Interviewer: The target is a type II toxin-antitoxin system VapC family toxin from Methanomicrobium sp.

Target sequence: MIIFDTNFLIDLTSRNKKVHERALKKYIELSTSGEILSTTFVSILELYKGAYRLTNTKAAIDLIYWITDLFVVIDFSDKYYDAYGQLSAQLKKIGLPVGKFDELIIAMAIINEAKIVTNDEGFQKVHRLNTYRNLELMTY

Starting nanobody sequence: QVQLVESGGGLVQAGGSLRLSCAASGSNSRPNLMGWYRQAPGKQRELVAAIFRPRPSLYADSVKGRFTLSRDNAKNTVYLQMNSLKPEDTAVYYCNVHRKQQYWGQGTQVTVSS

Predicted complex (target, then binder):
Amino acid sequence: MIIFDTNFLIDLTSRNKKVHERALKKYIELSTSGEILSTTFVSILELYKGAYRLTNTKAAIDLIYWITDLFVVIDFSDKYYDAYGQLSAQLKKIGLPVGKFDELIIAMAIINEAKIVTNDEGFQKVHRLNTYRNLELMTY
Amino acid sequence: QVQLVESGGGLVQAGGSLRLSCAASGSNSRPNLMGWYRQAPGKQRELVAAIFRPRPSLYADSVKGRFTLSRDNAKNTVYLQMNSLKPEDTAVYYCNVHRKQQYWGQGTQVTVSS
Repeated sequence: MIIFDTNFLIDLTSRNKKVHERALKKYIELSTSGEILSTTFVSILELYKGAYRLTNTKAAIDLIYWITDLFVVIDFSDKYYDAYGQLSAQLKKIGLPVGKFDELIIAMAIINEAKIVTNDEGFQKVHRLNTYRNLELMTY
Repeated sequence: QVQLVESGGGLVQAGGSLRLSCAASGSNSRPNLMGWYRQAPGKQRELVAAIFRPRPSLYADSVKGRFTLSRDNAKNTVYLQMNSLKPEDTAVYYCNVHRKQQYWGQGTQVTVSS
């Protein structure tokens, strides 16, 4: 299973040709791997939050519908509570700030034994921790 | 299920042109990501071109400027216009659609003679 983070979904629909092509190339590359291509409900919430900040909300929501056709959306479950609490506490203890949405995405990836597609430095810092050595990251 | 029907393959001389078509049909058959791959004998399947609905097409470097991908959303059909064909373009061309998973056509043979 592969989880694509929120910024990947934004880049995939970018009007900037270079940004869009880089994301689409990575999606297509991974689409031939046999892995389930996924995103999280967290990323969908972030996209909706962004859409309602725009003047043309309808066009932004249409893009979200087009994105959801490309992914299996991993839904909420109480199985993520313990992993989230442990991760968040450890990151606070070592002074490594990661956004709360990103912490939840990481917790979901750990529980699902998923690989994460991300360019975010925060995810790289978590990957370097011994406790999370099985977390596999891919850049794009 | 999505069903893909490819057409337009054939034999052509180097420097010639072909137009491939791929019609998507079936329940919920309005895919947002469609494209073409090709596979030459003894080679791995490679991306040729892809289109994500509201954005410009992506092309393999080897076909940029020679191939043009276009889309008719009303017909759920993509077209690959292949100009300035080279013997190296000889392959089976496969239509592809992604909707949570991949769907593939049966392939159409393109043969470019020198």

All structures and binding changes here are computed predictions, not measurements.

Is the target predicted to be bound less tightly after S57P+Q102H in the binder?

Designer: No, more tightly, so both mutations are kept. Binder H102 hydrogen-bonds to target S31 as glutamine did, and binder position 57 still only grazes target E21. Binder H98 gains contact with target S31, while binder K100 loses hydrogen bonds to the target backbone. These contacts don't readily explain the gain.

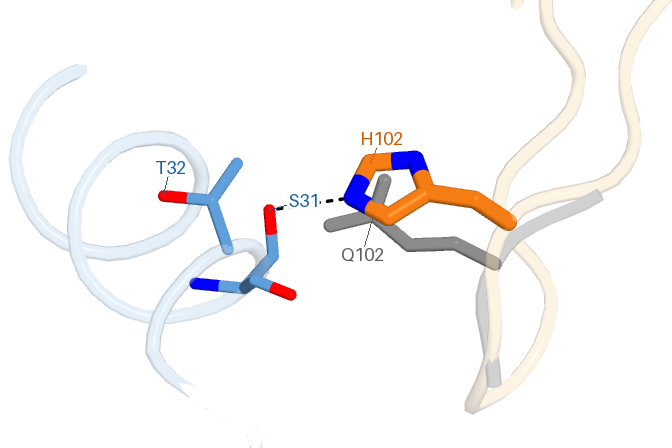
Binder mutation Q102H beside target S31 and T32, with the old side chain gray, the new one orange and target residues blue. Dashes in these pictures mark polar contacts in a single prediction; the description keeps to bonds found in a majority of the models.

Interviewer: Does L33I+L58M strengthen binding?

Designer: No, predicted binding gets weaker, and the pair is dropped. Binder I33 keeps leucine's partners, target L24, Y27 and L70, but M58 no longer reaches target E21. Binder N32 also loses its hold on target W66 and D69. New contacts nearby apparently don't compensate, though either mutation could be responsible.

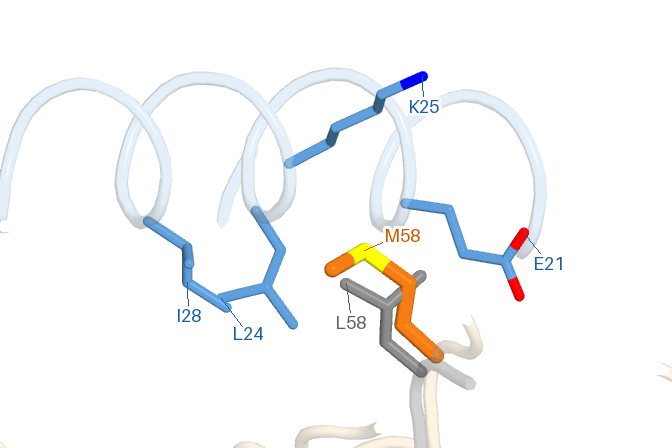
Binder mutation L58M with target E21, L24, K25 and I28.

Interviewer: How does F52L+R99K alter recognition of the target?

Designer: Predicted recognition is about the same, so neither is kept. Binder L52 gives up target T13 and W66 but picks up L12 and retains H20, L24 and L70. Binder K99 touches target D69 without arginine's salt bridge. Leucine may be large enough to cover much of this hydrophobic patch.

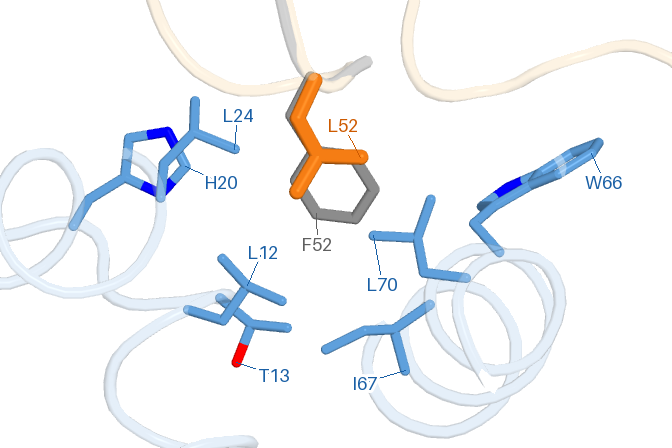
Binder mutation F52L among target L12, T13, H20, L24, W66 and L70.

Interviewer: Will the target be held less tightly after H98P+R99K?

Designer: Yes, less tightly in the prediction, and the pair is discarded. Binder H98 hydrogen-bonds to target Y27 and rests against it and S31, whereas proline hardly reaches either. Binder K99 keeps the salt bridge to target D69 here, so the lost hydrogen bond is a plausible cause, though it isn't isolated.

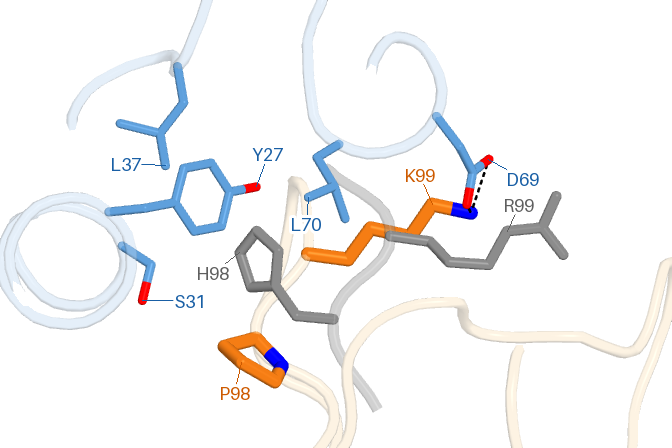
Binder mutations H98P+R99K with target Y27, S31, D69 and L70.

Interviewer: Does N32P+R55Y make binding stronger?

Designer: No, modelled binding stays about the same, and the best design so far stands. Binder P32 trades a hydrogen bond to target D69 for packing against D69 and L70. Binder Y55 removes a positive charge near target R15 and reaches L63, but loses the hydrogen bond to the backbone of target S14. Gains and losses may cancel.

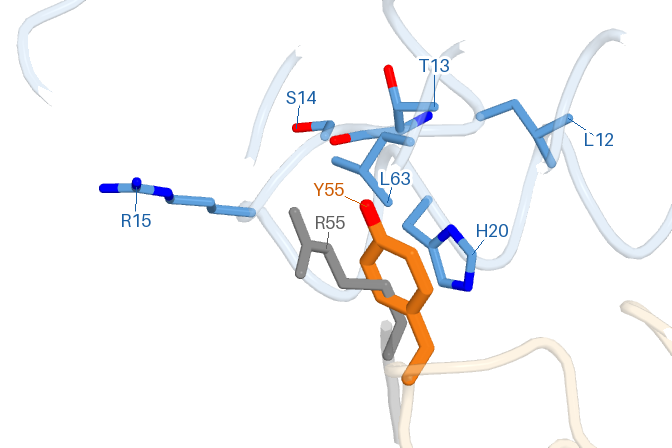
Binder mutation R55Y with target T13, S14, R15, H20 and L63.

Interviewer: What does P54I+L58Y do to recognition?

Designer: It is essentially unchanged in the prediction, so neither is adopted. Binder P54 lies against target L63 and W66, while isoleucine finds no lasting partner. Binder Y58 preserves leucine's contacts with target E21, L24 and K25, suggesting that this helix surface can accommodate a ring.

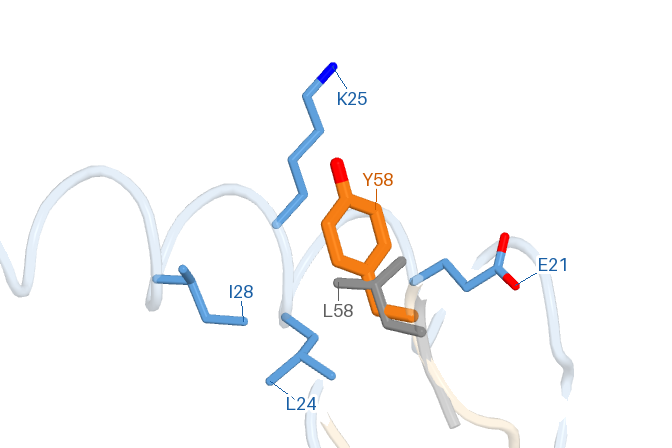
Binder mutation L58Y with target E21, L24, K25 and I28.

Interviewer: Will P57D+H98I loosen the binder's grip?

Designer: Yes, predicted binding is far weaker, and both are rejected. Binder D57 loses proline's faint contact with target E21, possibly because the acids repel. Binder I98 still touches target Y27, but its side chain cannot hydrogen-bond. Binder F52 also loses target W66. The mutations' effects can't be separated.

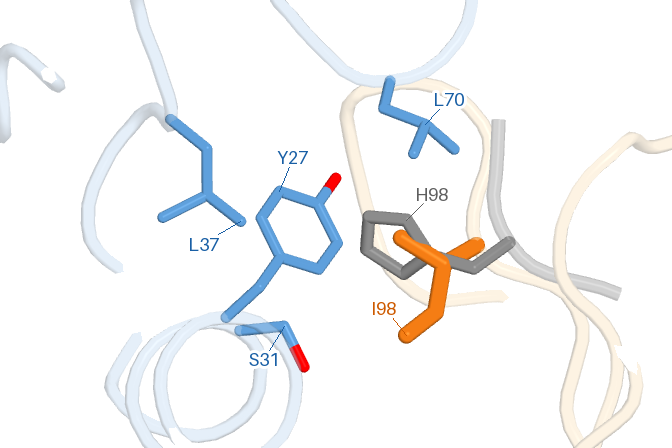
Binder mutation H98I with target Y27, S31, L37 and L70.

Interviewer: Does N32P+H98D strengthen binding?

Designer: Yes, computed binding strengthens, making this the best design so far. Binder D98 keeps the hydrogen bond to target Y27, and a carboxylate is a good acceptor for a tyrosine hydroxyl. Binder P32 sits against target D69 and L70, giving up asparagine's hydrogen bond. Binder K100 gains hydrogen bonds to the backbone of target T68, L70 and F71, so together the mutations may seat that binder loop better.

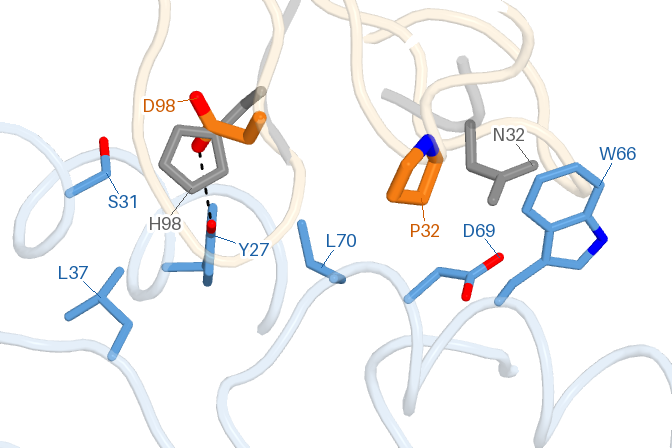
Binder mutations N32P+H98D with target Y27, S31, W66, D69 and L70.

Interviewer: How does R53Y change recognition?

Designer: Predicted recognition holds level, so arginine stays. Either side chain at binder position 53 leans on target W66, and the aromatic ring seems to offer no net advantage there.

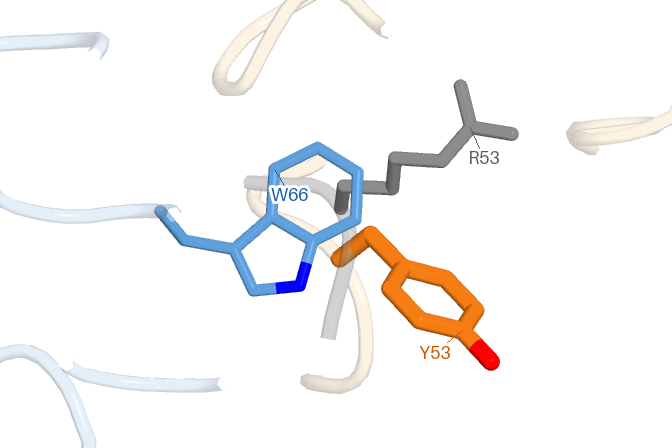
Binder mutation R53Y beside target W66.

Interviewer: Will the target be bound less tightly after R53G?

Designer: No, it is predicted to be bound more tightly, and the mutation is carried forward. Binder G53 scarcely meets target W66, yet binder R55, D98 and K100 gain contacts with target T13, L70 and V72, respectively. The tyrosine variant shares some of those gains, so they don't fully explain the result. Perhaps glycine relieves crowding or frees the loop's backbone.

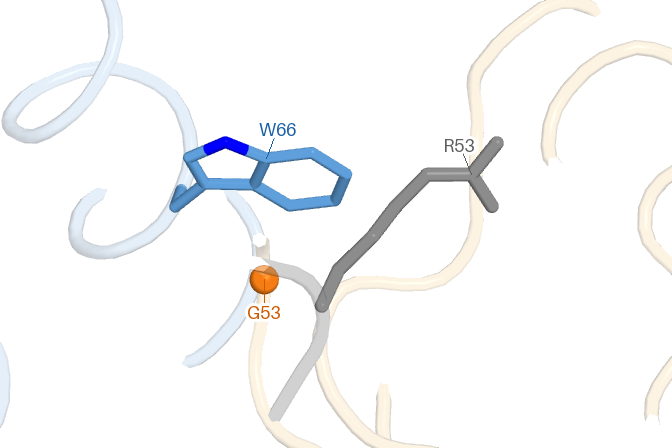
Binder mutation R53G beside target W66.

Interviewer: Does R30M+F52V tighten binding?

Designer: No, modelled binding weakens, and neither is kept. Methionine cannot form binder R30's salt bridge with target D62. Binder F52 spans target L12, T13, H20, L24, W66 and L70, while valine reaches only L24. The lost charge pair, the underfilled patch or both could account for it.

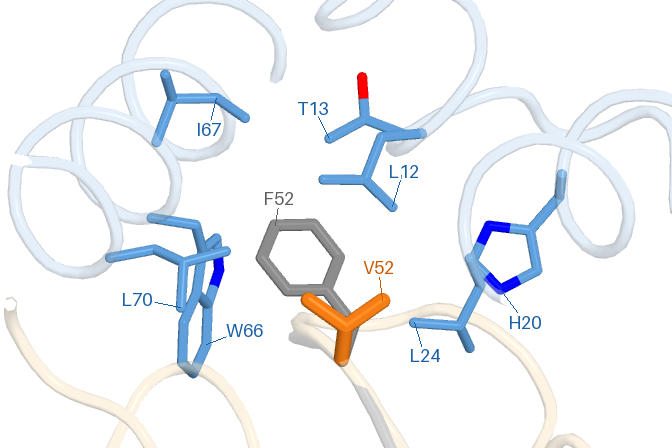
Binder mutation F52V among target L12, T13, H20, L24, W66 and L70.

Interviewer: How does R30Y+D98P affect recognition?

Designer: Predicted recognition worsens greatly, so the pair is dropped. Binder Y30 loses the salt bridge to target D62. Binder P98 hydrogen-bonds to target Y27 only through its backbone, and binder K100 lets go of the backbone of target T68 and F71. Proline may distort that loop, though the missing salt bridge could matter too.

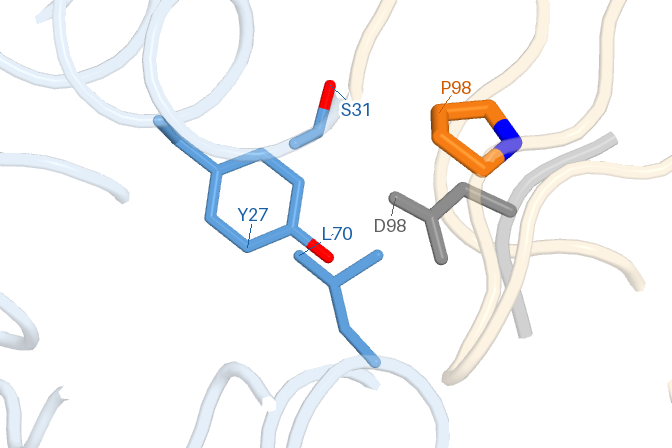
Binder mutation D98P with target Y27, S31 and L70.

Interviewer: Will binding be looser after P32K+K100P?

Designer: Yes, far looser by prediction, and both are discarded. Binder K32 gains a salt bridge with target D69 but leaves L70. Binder P100 merely touches target L70, losing lysine's hydrogen bonds to the backbone of target T68, L70 and F71. Proline has neither a backbone NH nor a side-chain donor, which probably suits this stretch poorly.

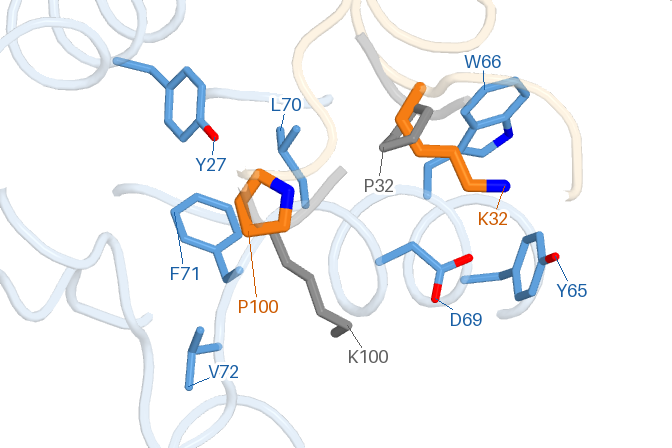
Binder mutations P32K+K100P with target Y65, W66, D69, L70, F71 and V72.

Interviewer: Does H102T strengthen binding?

Designer: No, expected binding is about the same, so histidine remains. Binder T102 only brushes target S31 and loses histidine's hydrogen bonds to it, suggesting that those bonds contribute little overall.

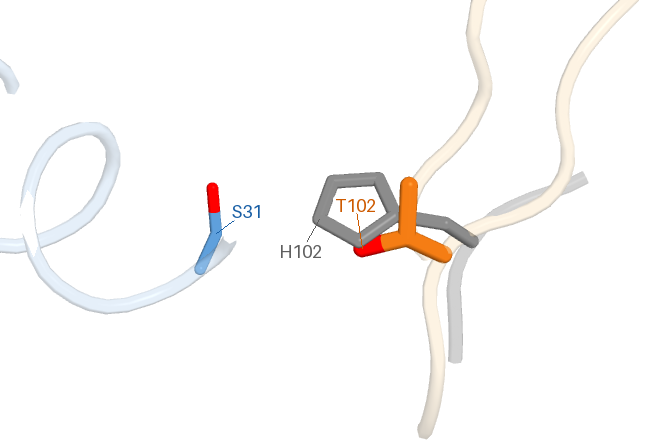
Binder mutation H102T beside target S31.

Interviewer: How does L58W+D98P alter recognition?

Designer: It becomes much worse in the prediction, and neither is adopted. Binder W58 keeps target E21 but loses L24 and K25, perhaps because it is too bulky to lie along the helix. Binder P98 loses the hydrogen bond to target Y27. Either change could be costly.

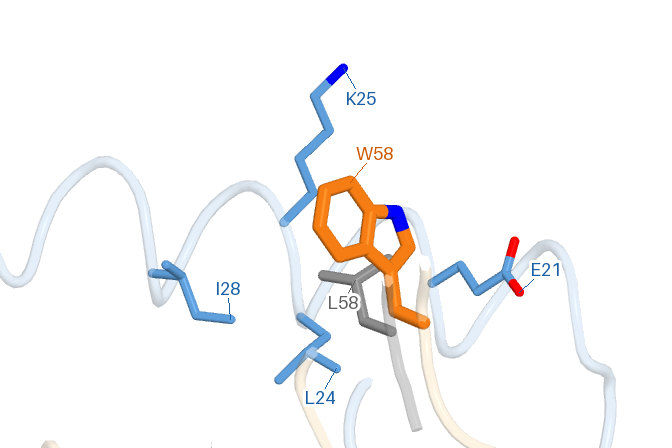
Binder mutation L58W with target E21, L24, K25 and I28.

Interviewer: Which design is best overall?

Designer: The one carrying N32P+R53G+S57P+H98D+Q102H. It is predicted to bind far better than the start, with a confidently modelled interface.

Final sequence: QVQLVESGGGLVQAGGSLRLSCAASGSNSRPPLMGWYRQAPGKQRELVAAIFGPRPPLYADSVKGRFTLSRDNAKNTVYLQMNSLKPEDTAVYYCNVDRKQHYWGQGTQVTVSS

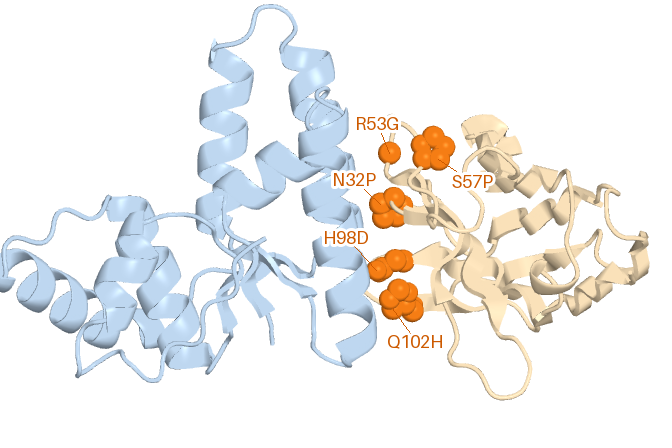
The whole final complex, with the target pale blue, the binder pale orange and side chains that differ from the start as orange spheres.

Interviewer: What does this target want from a binder?

Designer: The predictions favor hydrophobic cover for its helices. That means a sizeable side chain such as phenylalanine at binder position 52, binder P32 and L33 around target L70, and leucine or tyrosine at binder 58 along target E21, L24 and K25. Next to target W66, glycine at binder 53 does better than arginine or tyrosine.

They also favor polar partners around that core: a hydrogen-bonding side chain such as aspartate at binder 98 for target Y27, and lysine at binder 100 for the target backbone from T68 to F71. Binder R30 and R99 pair with target D62 and D69.

The changes to avoid are proline or isoleucine at binder 98, proline at 100, valine at 52, tryptophan at 58 and loss of the positive charge at 30. Each appears only alongside another mutation, so these cautions remain inferences.